The target is a YlxR domain-containing protein.

Target sequence: MDPVRTCIGCRSRAPRSSLLRVVAQQSRVLADTSAVLPGRGAWLHPTLECLRLAQRRRAFGRALRVTGELDTSDLENRLNG

Starting nanobody, numbered sequentially along the chain: QVQLQESGGGLVQAGGSLRLSCAASGRTSSLLYMGWFRQAPGKEREFVTAIWLSIDLANYADSVKGRFTISRDNAKNTAYLQMNSLKPEDTAVYYCAGSSSPHSITEEGMKYWGQGTQVTVSS

Modelled complex:
């Protein structure tokens, strides 16, 4: 049985296996492809569509409980190909 | 539309290895992920593994973890399934599948399917 999580971009429920865990470290949002990095995580479909929804909604700060600006550029570059 | 073509199936002894390929063609720029399902005679088709093409994120069924590895080559629009330590219960038709949707990597989320390739593992 695959646990279900909510994508912070589109807010749809999906199996955890279909979602990318992200964490905040040093004011940067990092992709945690092995789901092993310490800290509070959030789950995101690894697509530009869901990344942009999360950015527009300021969902990274809320979900990761970080006040201040978060740099999502590394994540965006990885998904932009 | 996207077309998927499997290759690499065959007969192998238990403990052996086999590598499947799935080449995608057509409107592949919209393709977001690819994976493999399998169906043994008399059983329902089951998930084996899938990988997102945008990022190196893969998931595996418990029955194949540690033995099977999915990878991709985006320049060739191809996904590979390396199958090691094969067991007779791995005998099945293996189907390549893919999707252009940001939805889950379940069978219901897959839009494109190959015709299947037979893998037979003898004892």
């Amino acid at each position: 049985m695959d646990p279900v999580r909510t994508c912070i971009g589109c807010r749809s429920r999906a199996p955890r296996s279909s979602l990318l865990r992200v964490v905040a470290q040093q004011s940067r949002v990092l992709a945690d492809t092995s789901a092993v990095l310490p800290g509070r995580g959030a789950w995101l479909h690894p697509t530009l569509e869901c990344l942009r929804l999360a950015q527009r909604r300021r969902a990274f700060g809320r979900a990761l409980r970080v006040t201040g600006e978060l740099d999502t550029s590394d994540l965006e570059n990885r998904l932009n190909g | 539309q996207v077309q998927l073509q499997e290759s690499g199936g065959g007969l192998v002894q238990a403990g052996g290895s086999l590598r499947l390929s799935c080449a995608a063609s057509g409107r592949t720029s919209s393709l977001l992920y690819m994976g493999w399902f399998r169906q043994a005679p008399g059983k329902e088709r089951e998930f084996v593994t899938a990988i997102w093409l945008s990022i190196d994120l893969a998931n595996y069924a418990d029955s194949v973890k540690g033995r099977f590895t999915i990878s991709r080559d985006n320049a060739k629009n191809t996904a590979y399934l390396q199958m090691n330590s094969l067991k007779p219960e791995d005998t099945a038709v293996y189907y390549c599948a893919g999707s252009s949707s940001p939805h889950s990597i379940t069978e219901e989320g897959m839009k494109y399917w190959g015709q299947g390739t037979q893998v037979t593992v003898s004892s």

All structures and binding effects described here come from computer modelling rather than measurement.

## Variant 1: S104P

With S104P, the binder is predicted to fall behind the starting design, our first baseline. Ser104 in CDR3 makes no steady target contact, yet with proline there the model cannot place the binder reliably. The contacts do not explain why.

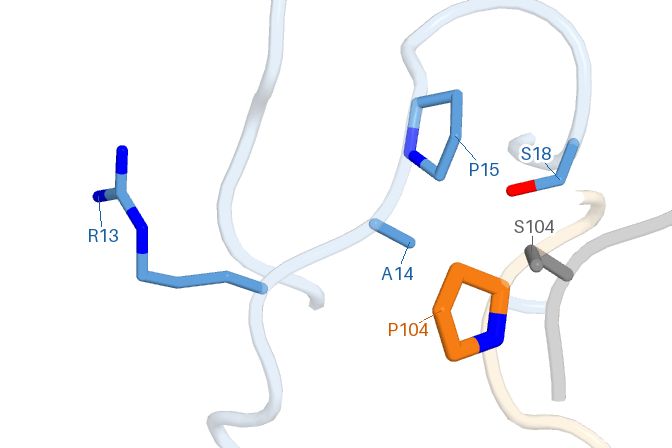
S104P near target Arg13, Ala14, Pro15 and Ser18, with the old side chain gray, the new one orange and target residues blue. Only one of the repeated predictions is pictured each time, with dashes for its possible hydrogen bonds; a bond that most other predictions lack is treated as absent in the text.

## Variant 2: L57F and I105L

Consider L57F with I105L: predicted affinity drops below the baseline. Leu57 in CDR2 rests against target Leu19, Leu20 and Thr33, while Ile105 in CDR3 lies against target Ser18. Both replacements keep a hydrophobic side chain but change its shape. The variant's placement is uncertain, and either could be responsible.

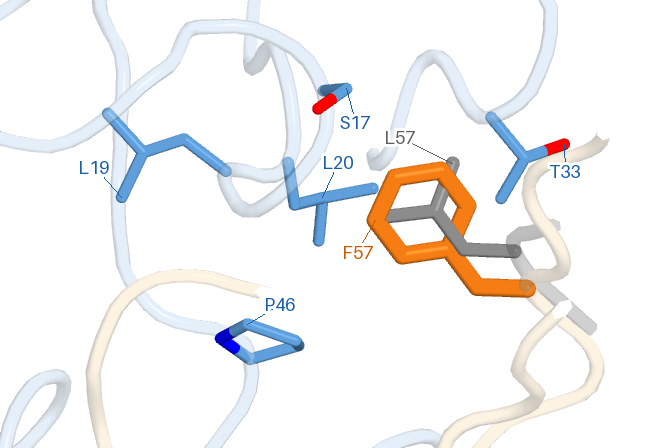
L57F with target Leu19, Leu20 and Thr33.

## Variant 3: I55L and N59Y

With I55L and N59Y, both in CDR2, affinity probably sinks below the baseline. Ile55 nestles against target Leu20, Thr33 and Pro46, and Asn59 hydrogen-bonds to target Ser17. No dependable binding geometry emerges for the variant. Leucine's shifted branch or tyrosine's bulk might fit poorly, but the effects cannot be separated.

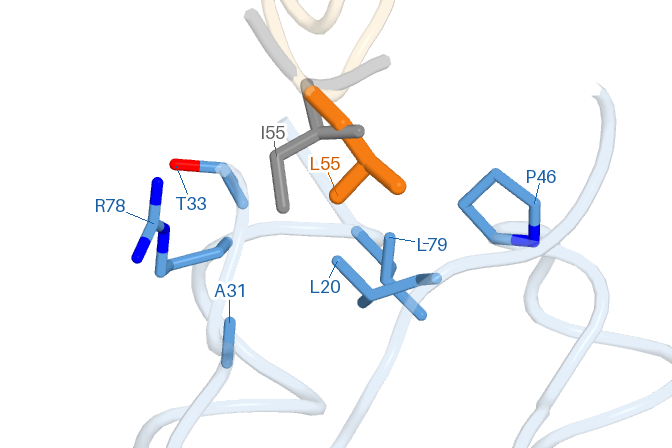
I55L laid onto the earlier design's pose, near target Leu20, Thr33 and Pro46.

## Variant 4: P102A

P102A leaves an about equally good binder in the model, so the baseline stays. Pro102 in CDR3 hydrogen-bonds through its backbone to target His45, whereas alanine simply packs against that histidine. The proline ring seems dispensable at this stage.

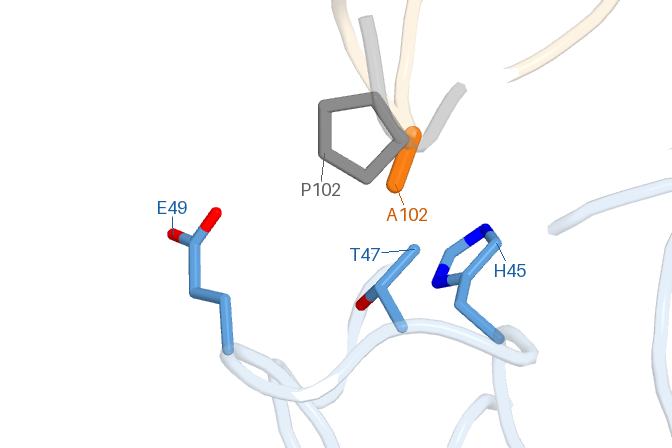
P102A with target His45, Thr47 and Glu49.

## Variant 5: N59S and S104N

If N59S and S104N go in together, the binder is predicted to outperform the baseline, and both carry forward. Ser59 keeps a hydrogen bond to target Ser17 and adds one to its backbone, which a short hydroxyl side chain may reach more easily. Binder residue 104 has no steady contact before or after. That points toward Ser59, though this pair cannot settle the credit.

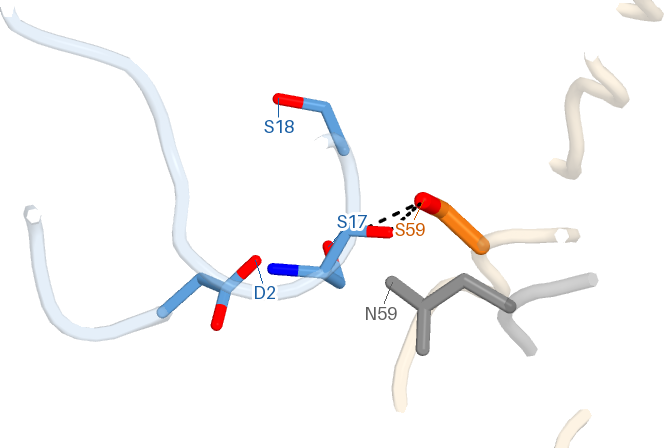
N59S with target Asp2, Ser17 and Ser18.

## Variant 6: P102F

Next comes P102F, which lowers predicted affinity. Phenylalanine lies against target Cys10, Thr47, Glu49 and Cys50, but proline's backbone hydrogen bond to target His45 is gone. Since alanine also loses that bond and is tolerated, the ring's bulk is the likelier problem.

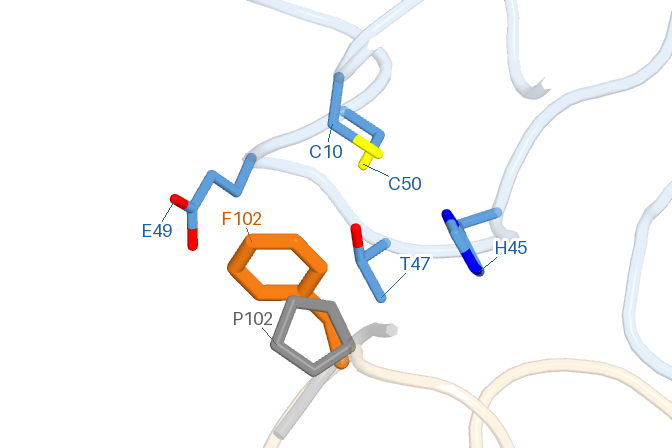
P102F with target Cys10, Thr47, Glu49 and Cys50.

## Variant 7: I105S

The I105S variant's affinity probably rises above the baseline, and it takes over. Isoleucine only leans on target Ser18, while serine hydrogen-bonds to it, plausibly a better match for a small polar partner. The neighbours adjust too: the backbone bond to target His45 passes from binder Pro102 to His103, and both now touch target Glu49. Binder Ser59 loses its hydrogen bonds to target Ser17.

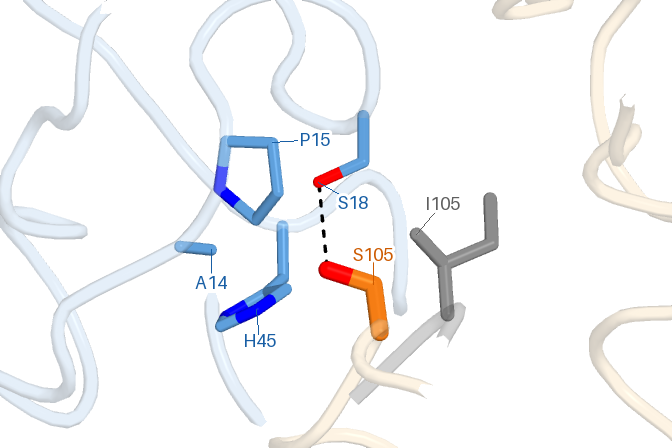
I105S with target Ser18 and His45.

## Variant 8: D56N and L57P

D56N with L57P leaves a much weaker predicted binder, with no trustworthy placement. In CDR2, Asp56 only grazes target Thr33, while Leu57 covers target Leu19 and Leu20. Proline shortens that hydrophobic reach and constrains the backbone, making it a natural suspect, but the lost charge could matter too.

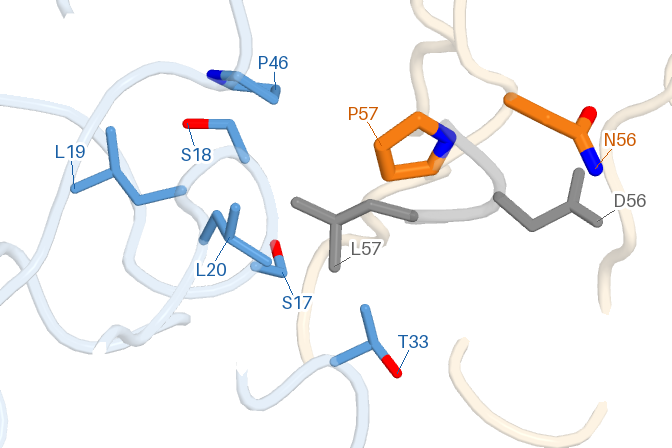
L57P and D56N near target Leu19, Leu20 and Thr33.

## Variant 9: Y33F

If Y33F is made, the baseline is predicted to be the better binder by far. The binder's Tyr33 in CDR1 only brushes target Ser18, yet removing its hydroxyl leaves the model unsure how the proteins meet. So faint a contact does not account for the loss.

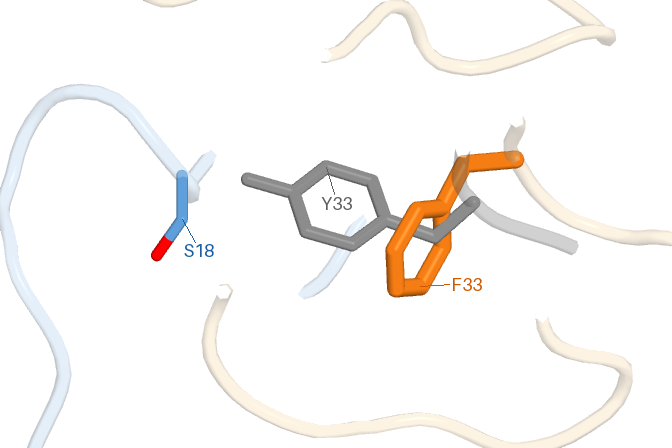
Y33F beside target Ser18.

## Variant 10: S105N

Take S105N: predicted affinity falls sharply. Binder Ser105 hydrogen-bonds to target Ser18, and with asparagine no convincing complex emerges. An amide can form hydrogen bonds too, so the site probably needs serine's small size and geometry as well as polarity.

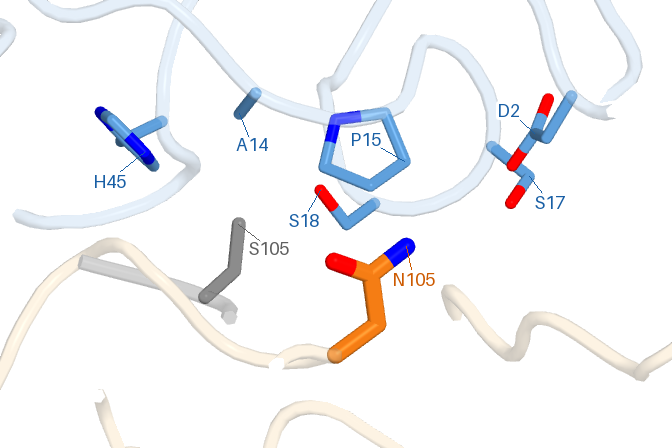
S105N laid onto the earlier design's pose, near target Ser18 and His45.

## Variant 11: L57F

With L57F alone, affinity probably sinks far below the baseline. Leucine's packing against target Leu19 and Leu20 gives way to an uncertain arrangement, as in variant 2. This hydrophobic patch appears to suit a branched aliphatic side chain better than a broad, rigid ring.

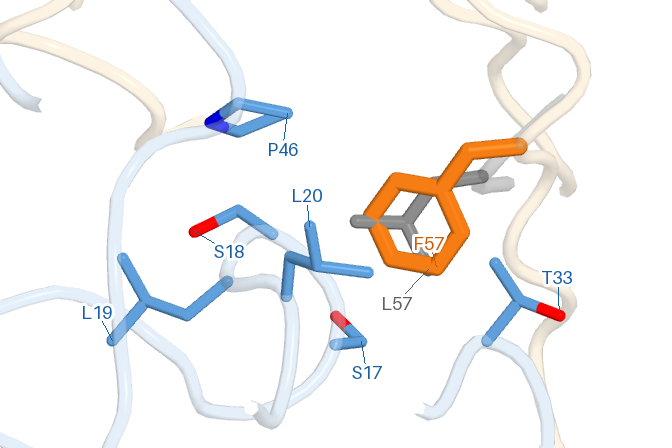
L57F near target Leu19, Leu20 and Pro46.

## Variant 12: L32R

L32R makes a stronger predicted binder and becomes the baseline. Leu32 in CDR1 hardly reaches target Thr47, but the longer, positively charged arginine forms a salt bridge with target Glu49, the likely source of the gain. Binder His103 gives up hydrogen bonds to target His45 and Glu49 and settles against target Cys50.

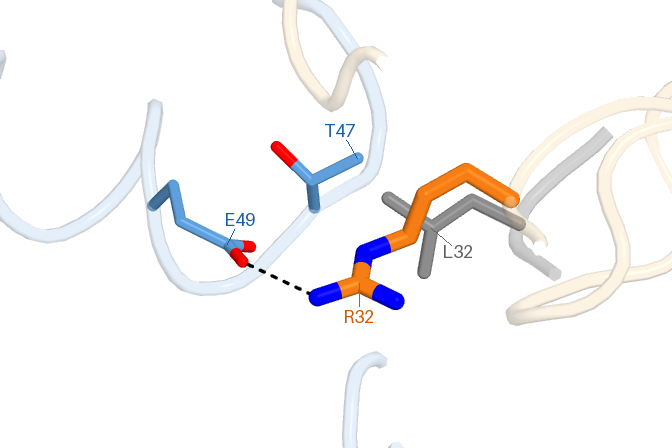
L32R with target Thr47 and Glu49.

## Variant 13: S59N

If S59N restores the original residue, the binder is predicted to trail the baseline. Ser59 now just touches target Ser17, whereas asparagine hydrogen-bonds to it and also meets target Ser18. Binder His103 even regains its backbone bond to target His45. These added contacts do not explain the drop, but the result supports serine's part in variant 5.

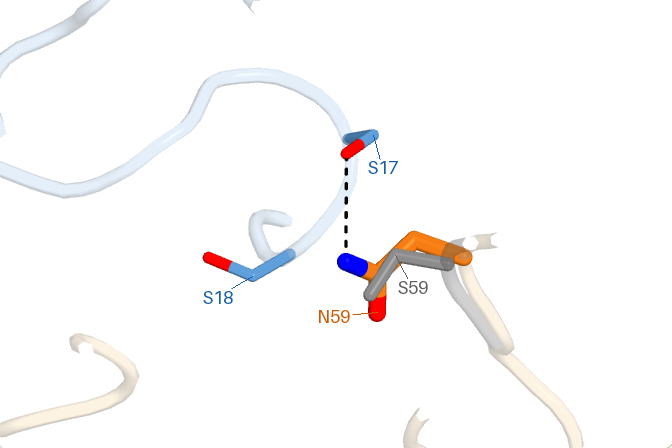
S59N with target Ser17 and Ser18.

## Variant 14: P102A and H103G

Consider P102A with H103G: predicted affinity is greatly reduced, and the binding geometry becomes unreliable. In the baseline, Pro102 lies against target Thr47 and Glu49, with a backbone hydrogen bond to Thr47, and His103 packs against target Cys10 and Cys50. Glycine removes that packing and may loosen CDR3. Alanine was tolerated earlier, but Pro102 has different partners now, so the blame cannot go to glycine alone.

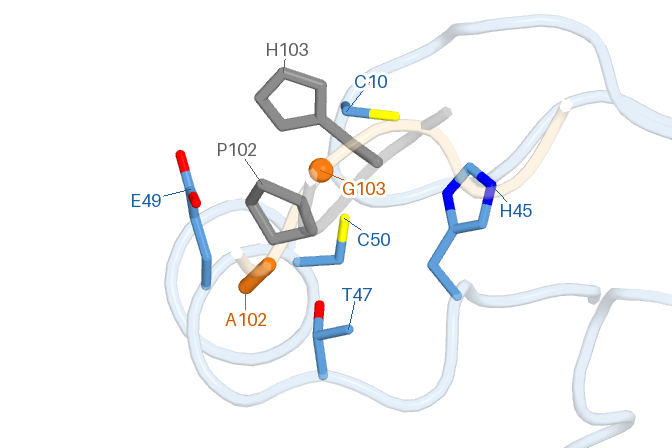
P102A and H103G with target Cys10, Thr47, Glu49 and Cys50.

## Variant 15: S105I

The S105I variant's affinity probably lands far below the baseline. Ser105 now hydrogen-bonds to target Ser18 and His45, while isoleucine can only press against Ser18. Together with variants 7 and 10, this suggests that a compact hydroxyl suits the spot best.

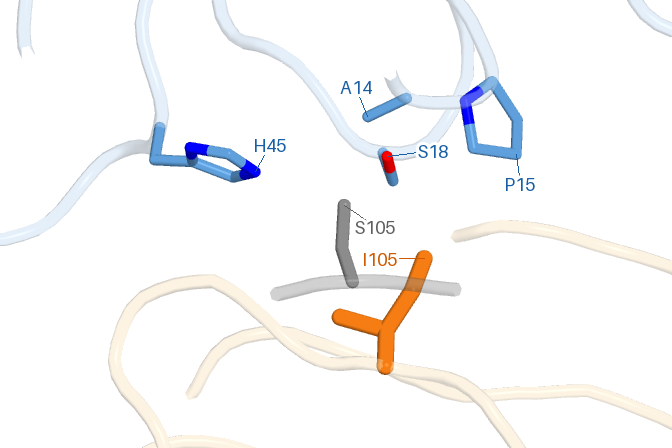
S105I with target Ser18 and His45.

## Variant 16: S54A and N104P

S54A with N104P yields a much stronger predicted binder, and both are kept. In CDR2, alanine gives up serine's hydrogen bond to the backbone of target Pro46 and only skims target Gly81. In CDR3, Asn104 scarcely meets target His45, but proline packs against it and forms a backbone hydrogen bond to it.

The wider interface shifts as well. Binder Tyr33 and framework Phe47 settle onto target Ser18 and Ser17, respectively. Binder Leu57 trades target Leu19 and Leu20 for Thr33, and binder Trp52 leaves target His45. Proline may steady the loop, but neither replacement is isolated here. Its poorer showing in variant 1 suggests that its value depends on the surrounding residues.

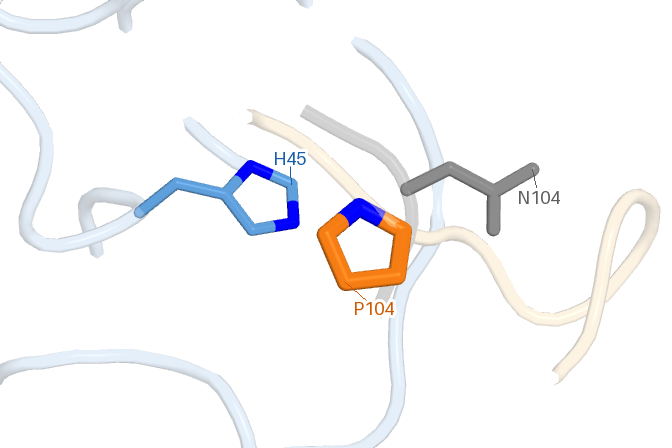
N104P beside target His45.

## What this target wants

The best design combines L32R, S54A, N59S, S104P and I105S, and is predicted to bind far better than the start, with a confidently modelled interface.

Final sequence: QVQLQESGGGLVQAGGSLRLSCAASGRTSSLRYMGWFRQAPGKEREFVTAIWLAIDLASYADSVKGRFTISRDNAKNTAYLQMNSLKPEDTAVYYCAGSSSPHPSTEEGMKYWGQGTQVTVSS

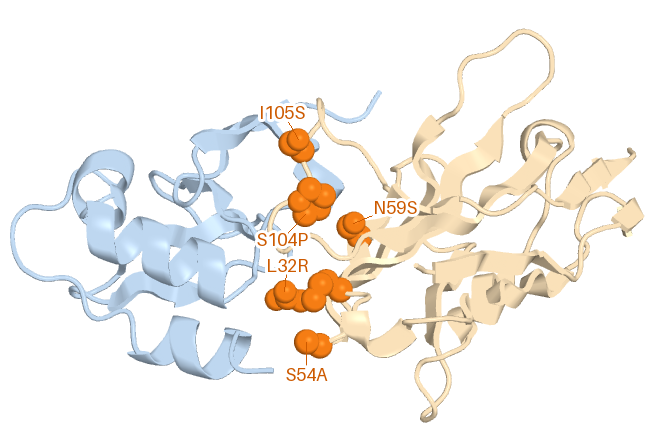
The final complex, with the target pale blue, the binder pale orange and side chains that differ from the start as orange spheres.

The predictions favor a positive charge at binder position 32, facing target Glu49, and tyrosine at 33, beside target Ser18. In CDR2, Trp52 hydrogen-bonds to the backbone of target Ser18 and joins the aliphatic Ile55 and Leu57 around target Pro46. A small serine is preferred at binder position 59, against target Ser17.

In CDR3, the favored stretch is Pro102, His103 and Pro104, which covers target Cys10, His45, Thr47, Glu49 and Cys50 through packing and backbone hydrogen bonds. Binder Thr106 adds packing on target Val4, Ala14 and Pro15 and bonds to the backbone of target Arg13. Serine is the preferred residue at binder position 105, although it shows no steady contact in the final model.

The predictions argue against phenylalanine at binder positions 33, 57 and 102, asparagine at 59, and isoleucine or asparagine at 105. They also disfavor trimming Pro102 and His103 together. Overall, they reward matched size and polarity more consistently than extra contact.